# Mutating a minibinder against a DUF86 domain-containing protein

Our target, a DUF86 domain-containing protein from Campylobacterales, has this sequence: MSRVIELFLFDVLVAICKIEKTISDFDNSNDLKHNYLAWDSVIREFEIIGEAAKHLLDADILEKDKREIVNFRNVLVHEYFGIDEDEVYEIGKYKLQALKQTIISKIRCIENNLKLELIEDFLEENNYLHFIKIELENLK

Our starting binder has 78 residues: GKARVHALLAKFADFVEAMIKANPDPDWDIAAREAAKVAAKLTGEDRDYIVYLMNYYLRRVRGRVERRKRKREEEEGQ

The predicted pose of the binder on its target:
């Protein structure tokens, strides 16, 4: 597998971590939606996950029928029917952890020299986001 | 499926990484010409897809090279 496809694993991980961080400040979907900066950030990160996961699915790294994949795709298919804030909150708060663990397990399967190189690249790219750096260091 | 796309993409990425290893301040036109050669090996949707993936990769790699160049210049200028 090329190093290019493996970069999408890290894109998904970083986006999940940003959603987790953002949503942790909110006790319910209404409060999240009514904070337009947090809402727009969470929606954008879901879009990043969907785009990166599409490439991972096309490369047979992820399996489309697994529950964690189906859960995040439900948010993406609502684009034309409006975004359900309850579903966004529920998936972001409670259901992304399964996808996160799948992504982490795939990263750990990368050949060790390449894995460490990619981790360092993403650490450098995200050097100003302490919570991201902690997550990336934990992959070593 | 997309097996040929991914095989060509892997070789392109190896070419770019070798280019950067040989010259940490590379001539990016070399990478662009190689990308054009790779794209010419495919047609239709497969060509469009590999062009997207090569551009995605080049954006990330150019960012990496630039960040490391700035860090070296800061250390030398300080």

The site has two parts. On one side, target Val4, Ile5, Leu7 and Phe8 form a hydrophobic patch, bordered by Ser2, Arg3 and His55. On the other, target Asp11, Asp121, Glu124 and Glu125 form an acidic surface. The binder meets the site with its first and third helices.

Each round makes one mutation in the parent sequence, meaning the best binder so far. Every structure and every change in binding here is computed, and none is measured.

1. We begin in the binder's third helix, with arginine 60 to isoleucine. Once this mutation is made, the binder is predicted to grip far more loosely than the parent sequence does. Arg60 lies against target Leu7 and Phe122 and forms salt bridges with Asp11 and Glu125. Isoleucine cannot pair with those acids, a likely cause, although the variant cannot be placed reliably on the target.

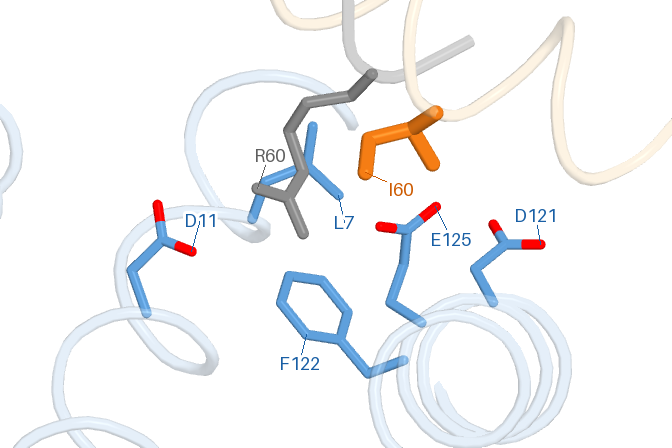
Binder arginine 60 (gray) to isoleucine (orange), with target Leu7, Asp11, Asp121, Phe122 and Glu125 in blue. These views use one predicted model apiece and draw its polar contacts as dashes; a bond that most other predictions lack is treated as absent in the text.

2. Farther along that helix, arginine 67 to glutamine amounts to a predicted setback. Arg67 pairs with target Asp121 and rests against Glu125, whereas glutamine hydrogen-bonds to the backbone of target Glu124. Binder Arg68 picks up a bridge to Asp121, apparently without making up the difference.

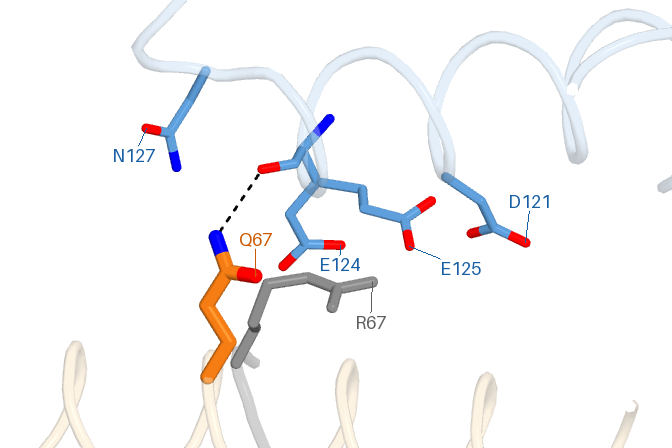
Arginine 67 to glutamine, beside target Asp121, Glu124 and Glu125.

3. We try arginine 67 to lysine, and the computed verdict is detrimental. Lysine keeps the charge, yet it too trades target Asp121 and Glu125 for the backbone of Glu124. This suggests that arginine's reach or its broad, flat tip matters here.

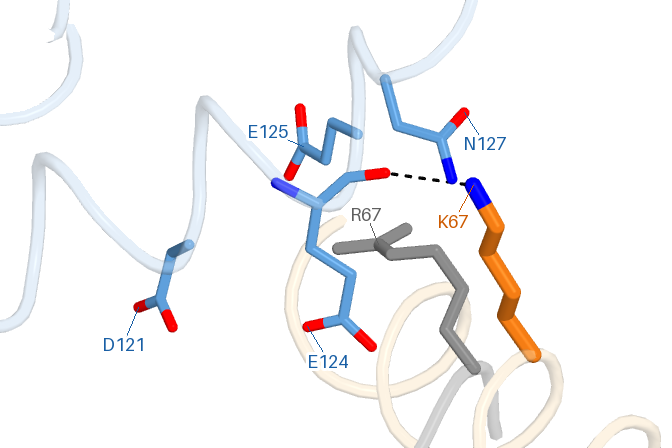
Arginine 67 to lysine, beside target Asp121, Glu124 and Glu125.

4. Once we change tryptophan 28 to leucine in the second helix, the binder is expected to grip more tightly than the parent sequence. Neither residue makes lasting contact with the target. Elsewhere, binder Arg68 replaces Arg67 as a partner of target Asp121, and binder Tyr57 leaves target Leu7. These shifts do not clearly explain the gain. We carry Leu28 forward.

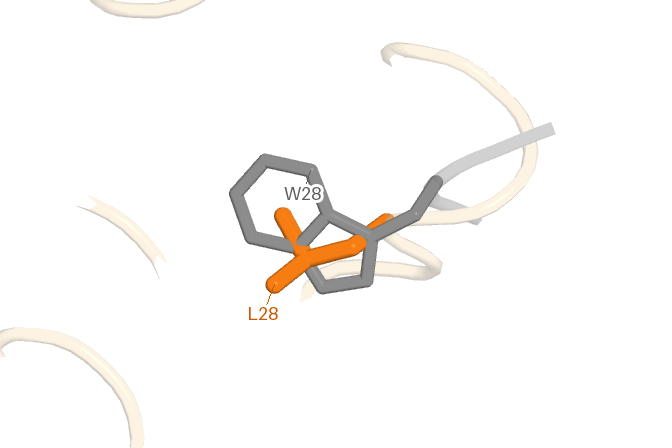
Tryptophan 28 to leucine, with no target residue near enough to draw.

5. Back in the third helix, arginine 64 to histidine comes out as a large predicted setback. Arg64 forms a salt bridge with target Asp121, despite lying near the positive target Arg3. Histidine is shorter and mostly uncharged, so it probably cannot do the same, but there is no trustworthy bound structure to check.

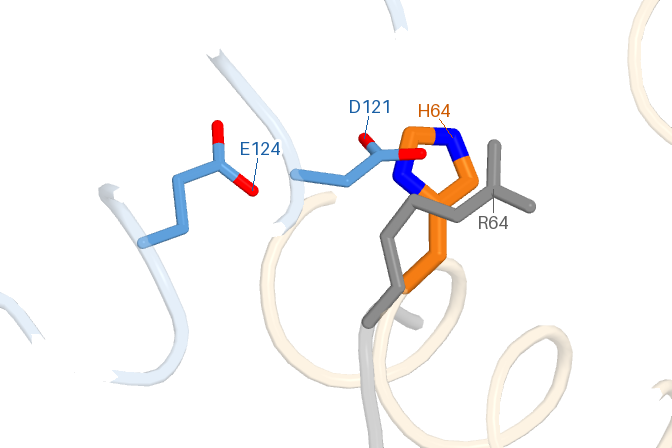
Arginine 64 to histidine, near target Asp121 and Glu124.

6. For isoleucine 50 to leucine, also in the third helix, the computed verdict is beneficial. Neither isomer engages the target consistently. Binder His6 regains a contact with target Ala59, so a small adjustment between the helices may be responsible. Leu50 joins the parent sequence.

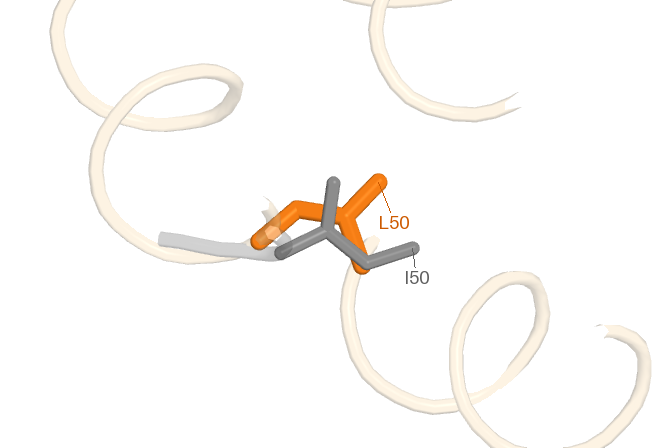
Isoleucine 50 to leucine, with no target residue close enough to show.

7. With lysine 2 to leucine, at the start of the first helix, the modelled grip is tighter than the parent sequence's. Lys2 forms a salt bridge with target Asp58, and leucine simply lies against that residue. Exposed salt bridges often contribute little, and leucine may suit this end of the helix better. We keep Leu2.

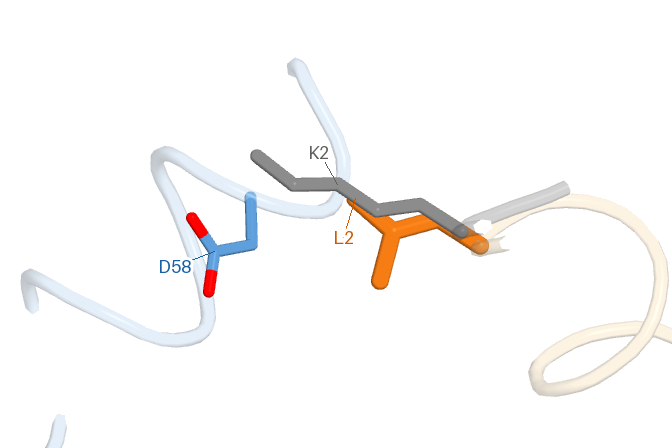
Lysine 2 to leucine, next to target Asp58.

8. The prediction for arginine 67 to histidine is a setback. In the current parent sequence, Arg67 has no salt bridge but still leans on target Glu125. Histidine touches Glu124 instead, and binder Tyr57 loses target Arg3. Perhaps the shorter side chain seats the helix differently.

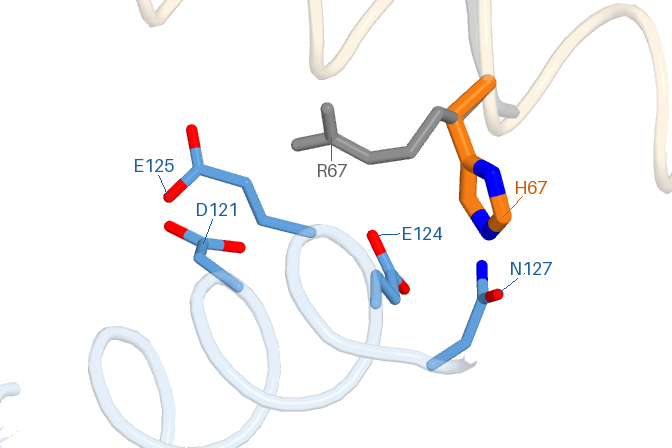
Arginine 67 to histidine, beside target Asp121, Glu124 and Glu125.

9. We test arginine 64 to isoleucine, and the computed verdict is strongly detrimental. Isoleucine still touches target Asp121 but cannot form arginine's salt bridge, and binder Arg68 loses its bridges to Asp121 and Glu124. New packing, including binder Leu53 on target Ile5 and binder Tyr57 on target Leu7, seems a poor exchange for those charge pairs.

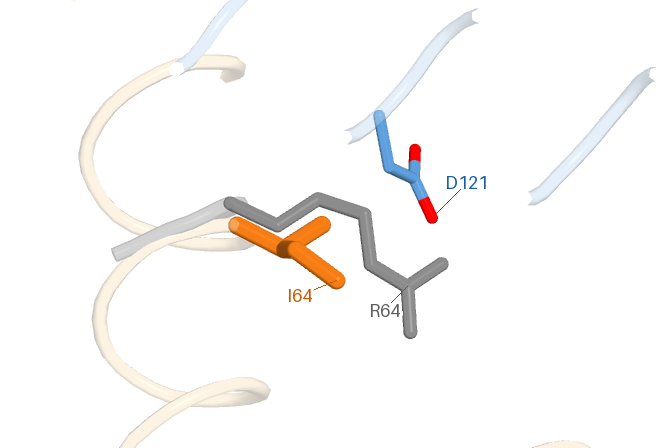
Arginine 64 to isoleucine, next to target Asp121.

10. After alanine 10 to serine, in the first helix, the binder is predicted to hold about as tightly as the parent sequence. Both small residues sit against target Ser2, and the hydroxyl adds no hydrogen bond to the target. Binder Arg67 and Arg68 gain packing with target Glu124, to no evident benefit. Ala10 stays.

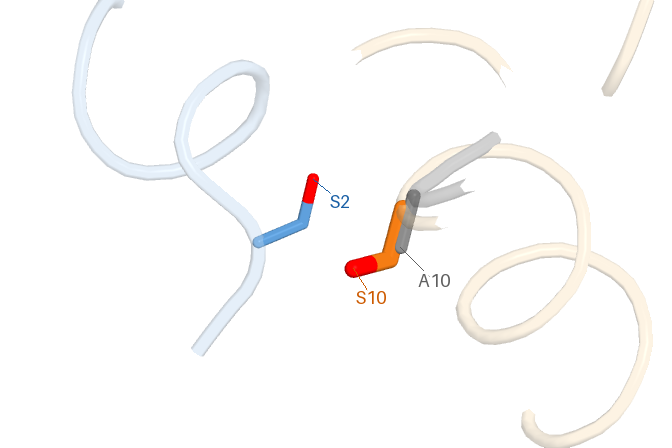
Alanine 10 to serine, next to target Ser2.

11. Arginine 60 to glutamine adds up to a large predicted setback. Glutamine keeps target Leu7 and hydrogen-bonds to Asp121, but gives up Phe122 and the bridges to Asp11 and Glu125. Binder Arg68 also loses both its bridges. Polarity alone appears insufficient among these acids.

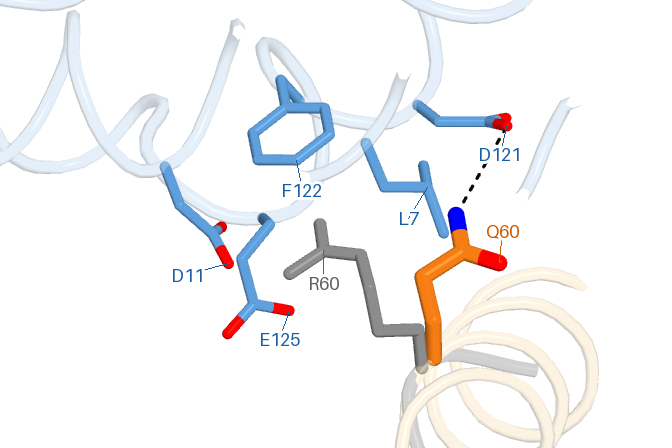
Arginine 60 to glutamine, among target Leu7, Asp11, Asp121, Phe122 and Glu125.

12. On leucine 53 to isoleucine, in the third helix, the computed verdict is unfavorable. Leu53 presses against target Phe8, whereas isoleucine only grazes Val4 and His55. Binder Tyr52 loses its hydrogen bond to target His55, and binder Tyr57 loses target Arg3. Branching nearer the backbone probably spoils the fit.

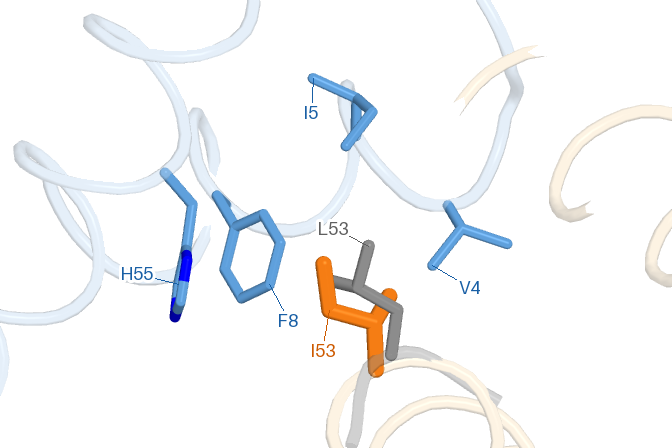
Leucine 53 to isoleucine, among target Val4, Ile5, Phe8 and His55.

13. Once we change leucine 42 to phenylalanine, in a binder loop, the expected grip is looser than the parent sequence's. Neither side chain has a stable partner on the target, so the contacts leave this result unexplained.

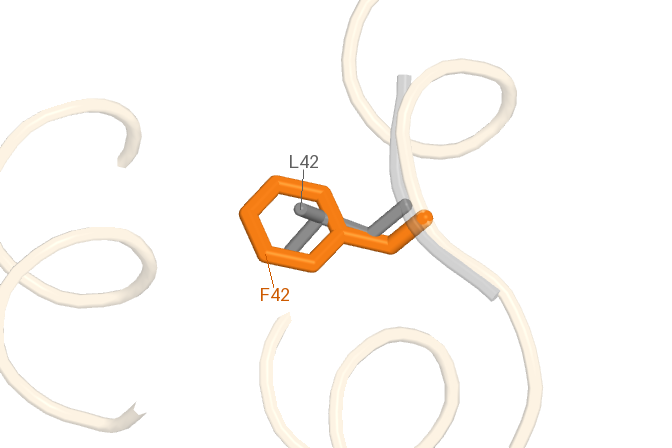
Leucine 42 to phenylalanine, with no target residue within drawing range.

14. In the first helix, leucine 9 to glutamine is a predicted setback. Leu9 covers target Ser2, Val4 and Ile5, while glutamine reaches only Val4. Binder His6 and Tyr57 also lose target Ala59 and Val4, respectively. A polar amide is probably a poor match for this hydrophobic patch.

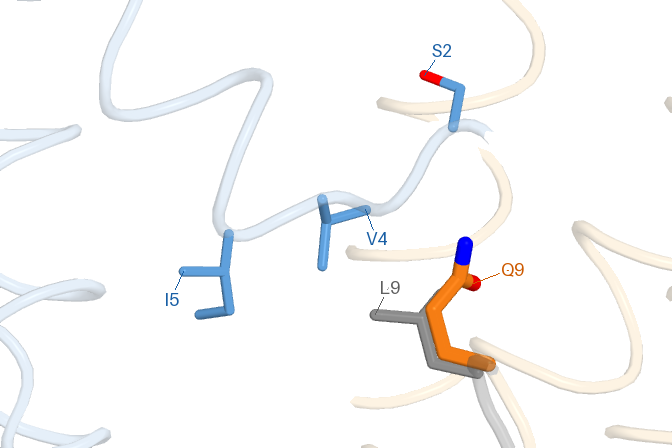
Leucine 9 to glutamine, facing target Ser2, Val4 and Ile5.

15. We take arginine 67 to leucine, and the computed verdict is strongly detrimental. Contact again moves from target Glu125 to Glu124, and binder Tyr57 loses target Arg3. Unlike the other replacements here, leucine offers these acids no polar group, which may explain the larger penalty.

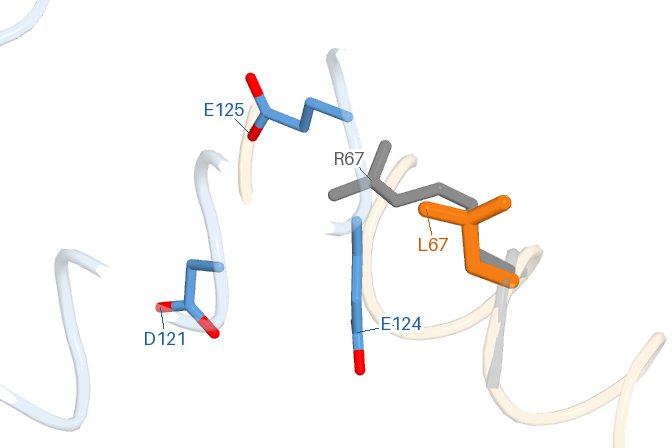
Arginine 67 to leucine, beside target Asp121, Glu124 and Glu125.

16. With leucine 9 to valine, the predicted grip roughly matches the parent sequence's. Like glutamine, valine keeps only target Val4, so staying nonpolar seems to matter more than reaching Ser2 and Ile5. Other shifts may compensate: binder Leu53 picks up target Ile5, and binder Arg67 takes over target Asp121 from Arg64 and Arg68. We retain Leu9.

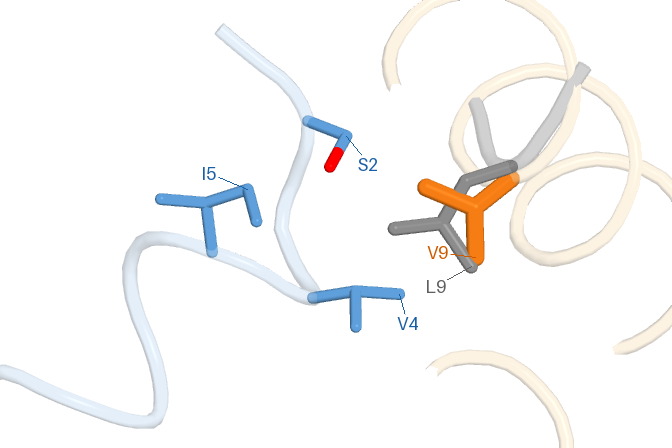
Leucine 9 to valine, facing target Ser2, Val4 and Ile5.

The best design combines tryptophan 28 to leucine, isoleucine 50 to leucine and lysine 2 to leucine. Its interface is confidently modelled, and it is predicted to bind far better than the starting binder.

Here is its sequence: GLARVHALLAKFADFVEAMIKANPDPDLDIAAREAAKVAAKLTGEDRDYLVYLMNYYLRRVRGRVERRKRKREEEEGQ

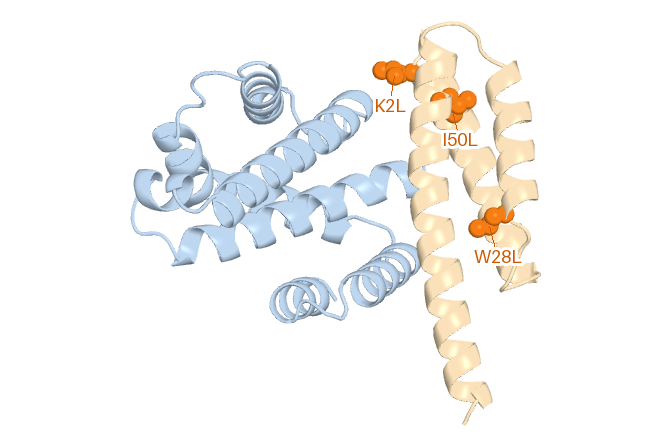
The final complex, with the target pale blue, the binder pale orange, and binder Leu2, Leu28 and Leu50 as orange spheres.

So what does this target want? Along its acidic surface, the predictions favor arginine at binder positions 60, 64 and 67. Against its hydrophobic patch, they favor leucine at 53 and a nonpolar residue, leucine or valine, at 9. Alanine and serine both suit position 10, and leucine is preferred at 2, on the rim, and at 28 and 50, outside the direct contacts.

Other binder residues support the modelled interface but remain untested: Tyr49 and Tyr52 at target His55, Tyr56 and Tyr57 on the hydrophobic patch, Glu17 at target Arg3, and Arg68 among the acids. The predictions argue against glutamine at binder position 9, isoleucine at 53, phenylalanine at 42 and even lysine at 67. Above all, they disfavor removing the charge at 60 or 64, or putting leucine among the acids at 67.